# Substitutions in a nanobody against a bacterial MIP18 family-like domain-containing protein

The target, a bacterial MIP18 family-like domain-containing protein: MTDPVDSAAVLAALSTVSDPEHGINIVDLGLVYGVDVAPGQVTVRLTLTSPGCPMGNLILGDAEEAVQGVVAPGTVVDLELVWEPPWGPERMSDAAKQHFGWD

The starting nanobody, numbered sequentially along its chain: EVQLVESGGGVVQPGGSLRLSCAASGFTISDYNMYWYRQAAGIERELIAHILSTGRTKYVDSVKGRFTISRDNSENTMYLQMNSLRAEDTGLYYCAARNFDRPDSKRYWGQGTLVTVSS

Predicted structure:
Amino acid sequence: MTDPVDSAAVLAALSTVSDPEHGINIVDLGLVYGVDVAPGQVTVRLTLTSPGCPMGNLILGDAEEAVQGVVAPGTVVDLELVWEPPWGPERMSDAAKQHFGWD
Amino acid sequence: EVQLVESGGGVVQPGGSLRLSCAASGFTISDYNMYWYRQAAGIERELIAHILSTGRTKYVDSVKGRFTISRDNSENTMYLQMNSLRAEDTGLYYCAARNFDRPDSKRYWGQGTLVTVSS
Repeated sequence: MTDPVDSAAVLAALSTVSDPEHGINIVDLGLVYGVDVAPGQVTVRLTLTSPGCPMGNLILGDAEEAVQGVVAPGTVVDLELVWEPPWGPERMSDAAKQHFGWD
Repeated sequence: EVQLVESGGGVVQPGGSLRLSCAASGFTISDYNMYWYRQAAGIERELIAHILSTGRTKYVDSVKGRFTISRDNSENTMYLQMNSLRAEDTGLYYCAARNFDRPDSKRYWGQGTLVTVSS
């Protein structure tokens, strides 16, 4: 029996990953643009708050580990760093906007 | 040319230790996220440990406490110290590298080194 990957479980795993520069998780910060689930593969489209962010390898590395922890063994986990549309503060969750006083 | 070459595999008894090396050329390992994967016969390749470009390490639960990933930037080499080896650790061990800060963010792979844990 196939055990399909639940995109909600992937998002929950990604919410455990913090952006150390901003002090909140990457889901609340609005960095996760999408989760694409296919047989045997999960692709996560992510961005960073700016192209010059020095923490890309850290954040994307942590995100890879988090997603692999919730998918079946042998599932290909691929992270795509995307820049369109550009990130802006409007992408943050309501809770994150309150945290930074941006509302 | 980017190359990753694993070495240090071999046959060891249960409870024994091995140290694997992953020598890199064509790039500076401290700029990359580096990974160890293993593949047992008939099973998909699995990530077991990584060391991020910042130096932070993480392990899957099955190896935590027994395996230690490290790197020597002056030798441009990553290591995996494997202690308290078990039969289930038998497999082909691969190193990999990826830099999300480069335009080419592809994962590079070594050819693998075989570890056999048997009495």

All structures and outcomes here reflect how a prediction model saw the interface, and none was measured in a lab.

## Step 1: L52R

L52R, in the binder's CDR2, was predicted to strengthen binding. The leucine had rested against L58 and G61 on a target helix. Arginine kept the G61 contact, hydrogen-bonded to the L58 backbone and formed salt bridges with target D62 and E65. A long, positive side chain probably suited this acidic face better than a purely hydrophobic one. Nearby, binder D31 lost its hydrogen bond to target N57, while binder F100 gained contact with target G61. The substitution was carried forward.

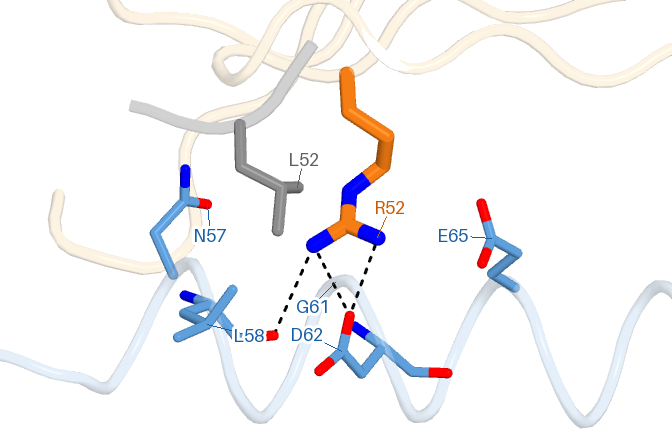
L52R, with the old side chain in gray, the new one in orange, and target N57, L58, G61, D62 and E65 in blue. Throughout, dashed lines are the polar contacts of just the one model drawn; the text follows the consensus of the predictions, so the two can differ.

## Step 2: T54H

Predicted affinity rose with T54H, also in CDR2. The threonine had made no consistent contact with the target, and histidine only grazed target L58. The larger ring may have covered a little more hydrophobic surface, but so light a contact did not really explain the gain. L52R+T54H became the best design so far.

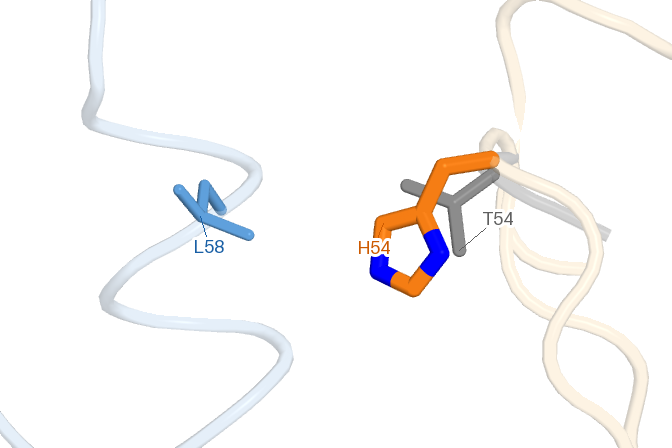
T54H, shown with target L58.

## Step 3: R56Y

R56Y in CDR2 brought a large predicted loss. Binder R56 had formed salt bridges with target D62 and E65, the same acidic pair engaged by binder R52. With tyrosine there, the nanobody could not be placed reliably on the target. Losing the positive charge was a likely cause, and the stiff aromatic ring may also have fitted poorly.

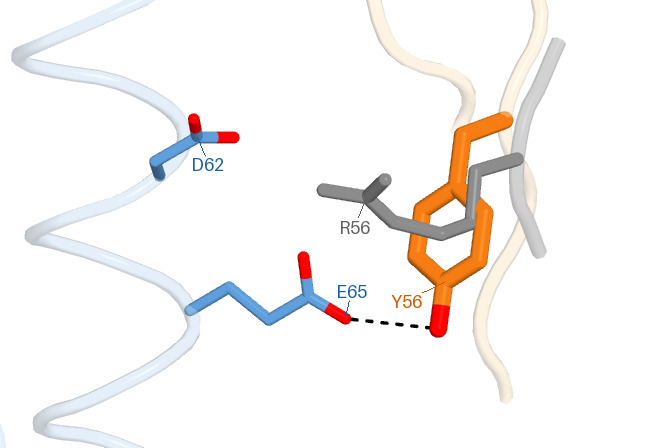
R56Y, shown with target D62 and E65.

## Step 4: F100L

In CDR3, F100L was predicted to weaken binding sharply. The phenylalanine had lain against target L60, G61 and E64 on the helix and L79 on a strand, while its backbone hydrogen-bonded to target N57. The leucine variant gave no dependable binding arrangement to inspect. Leucine is hydrophobic too, so the result suggested that spanning helix and strand took a larger, flatter side chain.

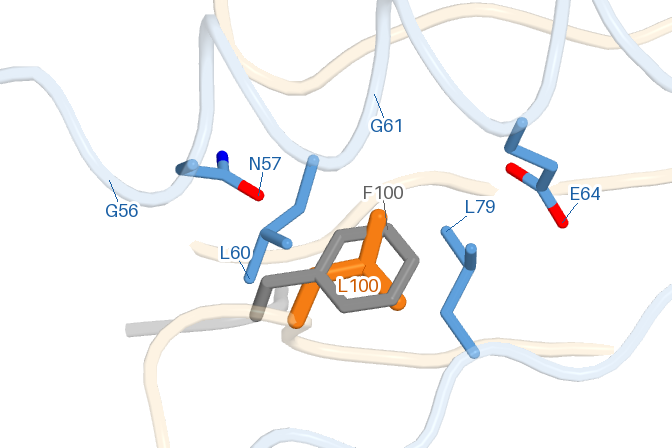
F100L among target G56, N57, L60, G61, E64 and L79.

## Step 5: R52T

With R52T in CDR2, predicted affinity fell steeply. The arginine had supplied salt bridges to target D62 and E65 and a hydrogen bond to the backbone of target L58. Threonine is short and neutral, so it presumably could not reproduce that network. The modelled complex was too uncertain to show what it did instead.

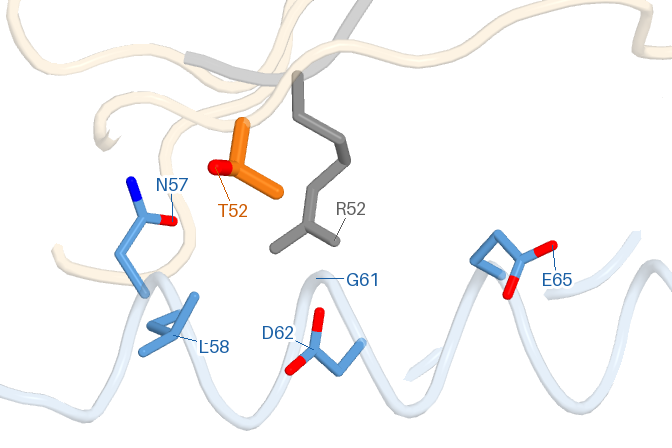
R52T, with target N57, L58, G61, D62 and E65.

## Step 6: R52N

Putting asparagine at the same position, R52N, gave a large predicted loss. No trustworthy placement of the binder emerged, which left only chemistry to go on. An amide can donate hydrogen bonds, but it lacks the reach and charge with which arginine had engaged the target's acidic pair.

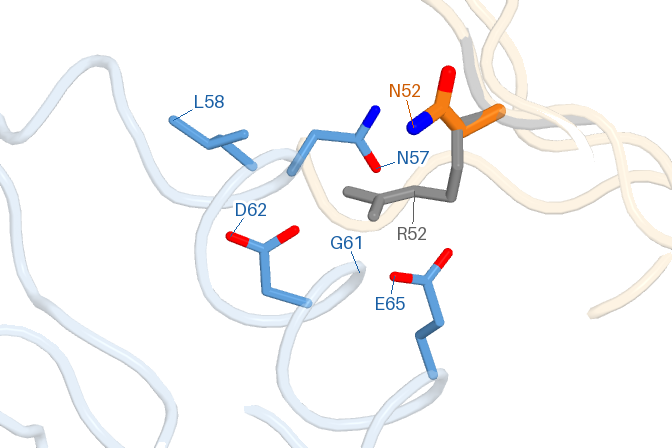
R52N laid onto the earlier design's pose, with target N57, L58, G61, D62 and E65.

## Step 7: K58R

K58R in CDR2 left predicted affinity essentially unchanged. Binder K58 had leaned on target E65, and arginine kept that contact while adding a salt bridge to it. Because binder R52 and R56 already paired with that glutamate, another partner may have had little to offer. The best design so far kept its lysine.

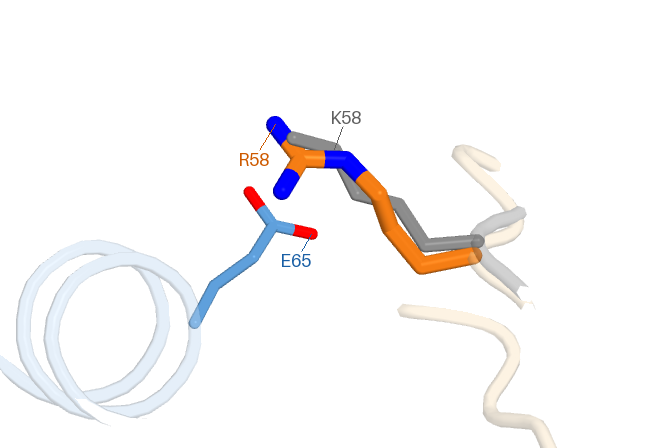
K58R beside target E65.

## Step 8: R52L

R52L, which restored the starting leucine with H54 now present, was predicted to weaken binding greatly. Leucine still touched target G61, but the hydrogen bond to target L58 and the salt bridges to D62 and E65 were gone. Binder R56 also lost its bridge to E65, hinting that R52 helped hold its neighbour in place. Binder D31 and N33 recovered their original contacts with target N57, which evidently did not compensate.

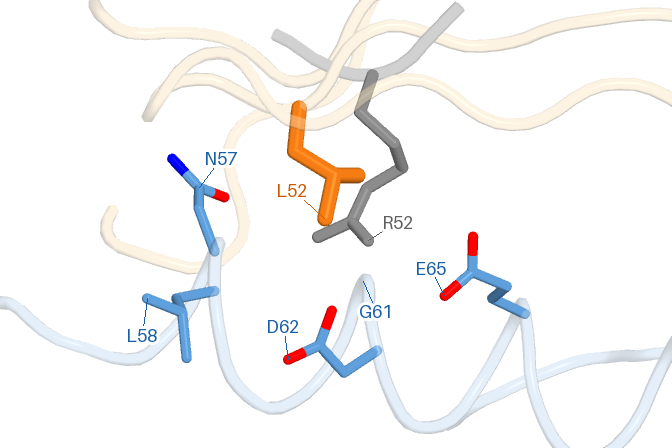
R52L, shown with target N57, L58, G61, D62 and E65.

## Step 9: R56Q

Predicted affinity fell with R56Q in CDR2. Where arginine had bridged to target D62 and E65, glutamine made no lasting contact. The loss was milder than with tyrosine, perhaps because a flexible polar chain was easier to accommodate. Both neutral replacements nevertheless pointed to the value of arginine's charge and reach.

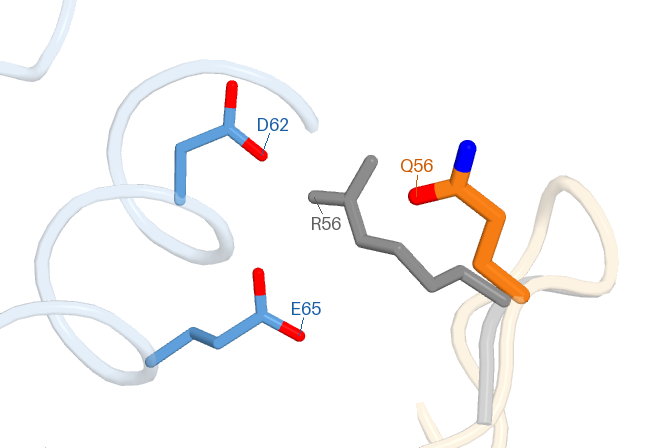
R56Q, with target D62 and E65.

## Step 10: N99S

The CDR3 substitution N99S produced a predicted loss. Binder N99 had sat against target N57, which the shorter serine hardly reached, and binder D101 lost its packing against target G56. Trimming this side chain may have loosened the loop's fit at the start of the target helix. L52R+T54H remained the best design so far.

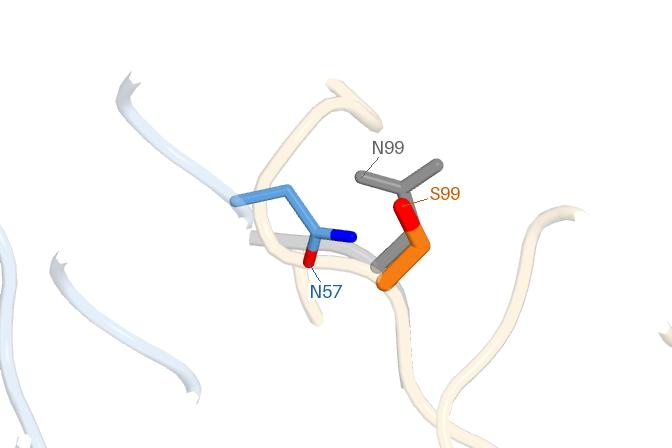
N99S beside target N57.

## Step 11: F100W

The CDR3 substitution F100W produced a predicted gain. Tryptophan preserved the backbone hydrogen bond to target N57 and the contacts with L60, G61, E64 and L79. It also extended the packing to target N57 and L81 and hydrogen-bonded to the L79 backbone. Elsewhere, binder R52 settled against target E65, and binder S53 lost a hydrogen bond to target N57.

The indole offers a broader surface than a phenyl ring, plus an NH donor, and either could have helped. The order of leucine, then phenylalanine, then tryptophan was consistent with a site that rewarded a large aromatic group. L52R+T54H+F100W became the best design so far.

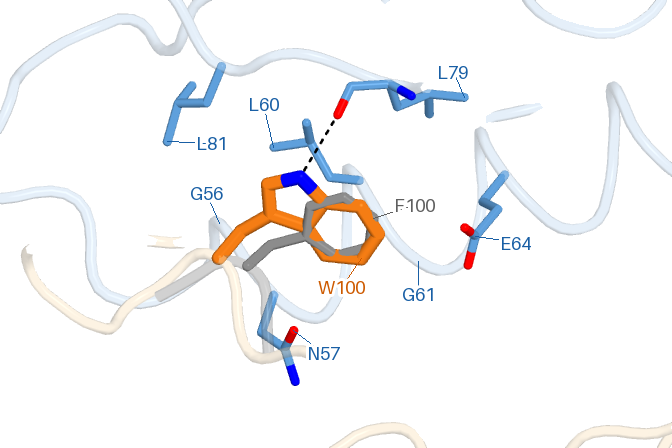
F100W among target G56, N57, L60, G61, E64, L79 and L81.

## Step 12: R98N

R98N, in CDR3, made predicted affinity drop sharply. Arginine had held the target strand through a salt bridge to D78 and a hydrogen bond to the L79 backbone, whereas asparagine merely brushed target N57. Binder W100 also lost its hydrogen bond to L79 and its contact with L81. R98 therefore seemed both to grip the strand and to help seat the tryptophan against it.

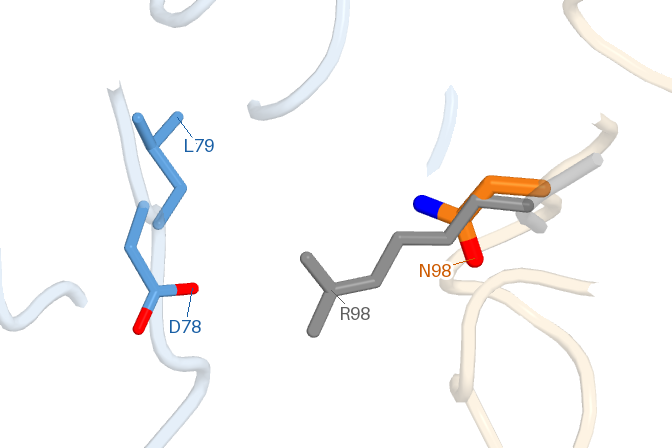
R98N, shown with target D78 and L79.

## Step 13: R52N

Tried in the design carrying W100, R52N was again predicted to weaken binding severely. This time the contacts could be read: asparagine rested on target L58, without arginine's backbone hydrogen bond or its salt bridges to D62 and E65. Binder H54 gained packing on target L58, but in CDR3, D101 let go of target G56 and W100 stopped packing against target N57. The tryptophan apparently could not make up for the missing arginine.

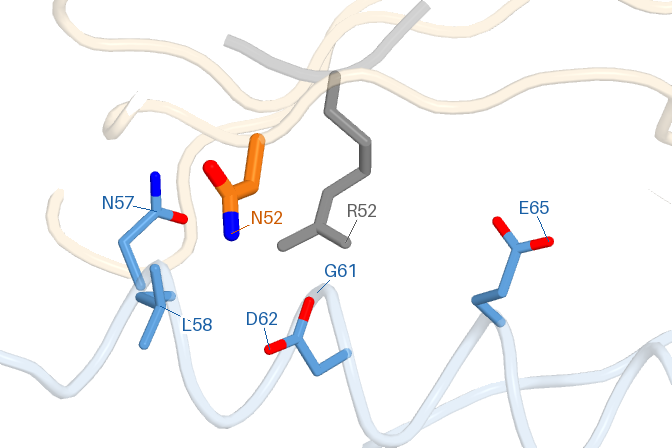
R52N, with target N57, L58, G61, D62 and E65.

## Step 14: R52K

R52K kept the positive charge in CDR2 and gave a large predicted loss. Lysine touched target G61, hydrogen-bonded to its backbone and paired with target E64 instead of D62 and E65. A new salt bridge from binder K58 to target E65 did not rescue it. Charge alone thus seemed insufficient. Arginine's broad guanidinium group can engage several acceptors across a surface, a geometry that lysine's compact amino group probably could not match.

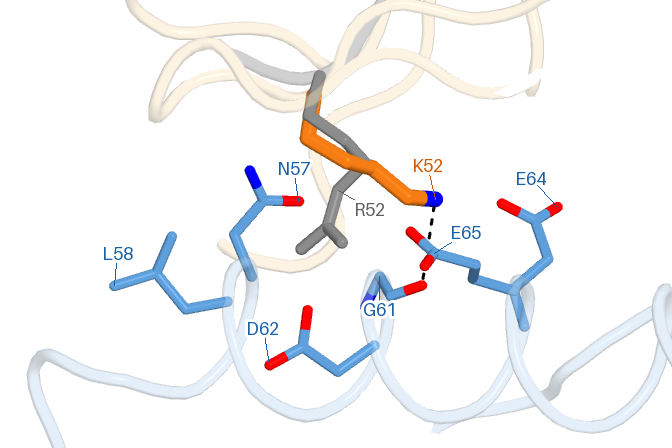
R52K, with target N57, L58, G61, D62, E64 and E65.

## Step 15: Y35F

Y35F, in CDR1, was predicted to weaken binding. Tyrosine had both hydrogen-bonded to target E64 and pressed against it, and without the hydroxyl the ring scarcely met that residue. Binder R98 also lost its links to target D78 and L79. The hydroxyl may therefore have helped position more of the interface than its own contact suggested.

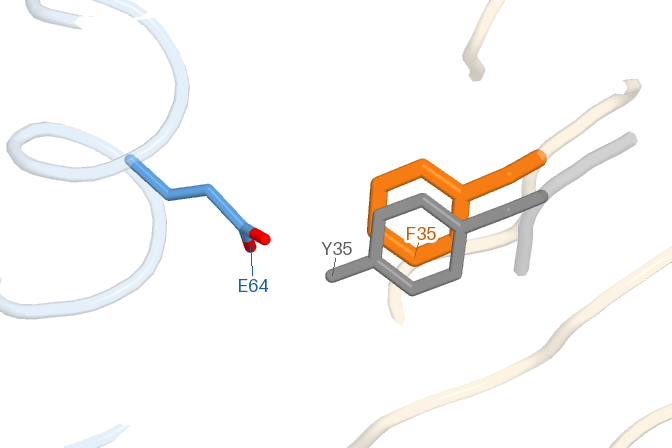
Y35F beside target E64.

## Step 16: N33D

Predicted affinity fell steeply with N33D in CDR1. Asparagine had hydrogen-bonded to target N57, while aspartate only skimmed N57 and G61. Binder R98 lost its salt bridge to target D78, and binder N99 no longer packed against target N57. Aspartate is nearly the same shape as asparagine, so the likely causes were the missing hydrogen-bond donor and a negative charge facing an acidic target.

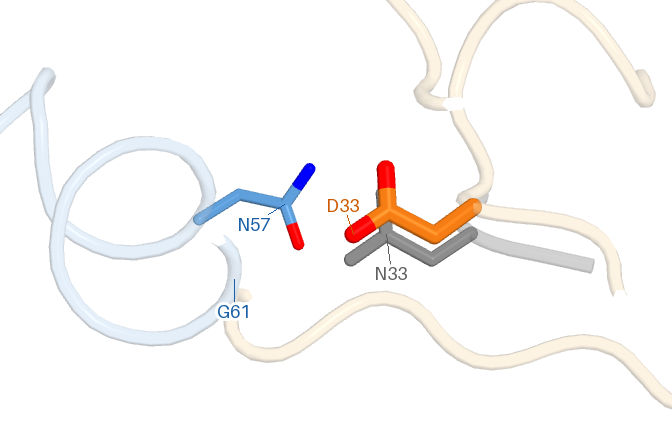
N33D, shown with target N57 and G61.

## The best design: L52R+T54H+F100W

The best design overall carried L52R+T54H+F100W and was predicted to bind far more strongly than the start, with a confidently modelled interface.

Its sequence: EVQLVESGGGVVQPGGSLRLSCAASGFTISDYNMYWYRQAAGIERELIAHIRSHGRTKYVDSVKGRFTISRDNSENTMYLQMNSLRAEDTGLYYCAARNWDRPDSKRYWGQGTLVTVSS

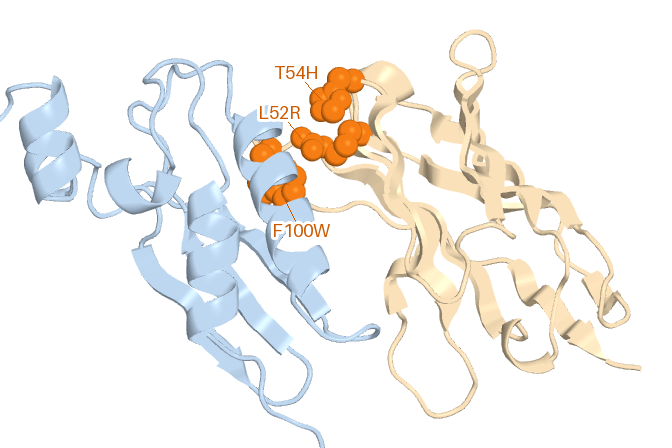
The whole final complex, with the target in pale blue, the binder in pale orange, and the side chains changed by L52R+T54H+F100W as orange spheres.

## What the predictions favored for this target

The predictions favored arginines facing the acidic side of the target helix, with binder R52 and R56 sharing target D62 and E65. Position 52 was strict, since leucine, threonine, asparagine and even lysine all brought large predicted losses. Arginine at binder position 58 added a salt bridge without a predicted benefit. Histidine was preferred to threonine at position 54, for reasons the contacts left unclear.

In CDR3, the predictions favored a large aromatic side chain at position 100, best of all tryptophan, lying between the target helix and the strand bearing L79 and L81. Binder R98 complemented it by holding target D78 and the L79 backbone. Around these anchors, the preferred side chains were neutral and polar: binder N33 and N99 at target N57, and binder Y35 with its hydroxyl on target E64.

The changes to avoid, going by these predictions, were replacing the arginines at 52, 56 or 98, shrinking the side chains at 99 or 100, removing the hydroxyl at 35, and placing a negative charge at 33.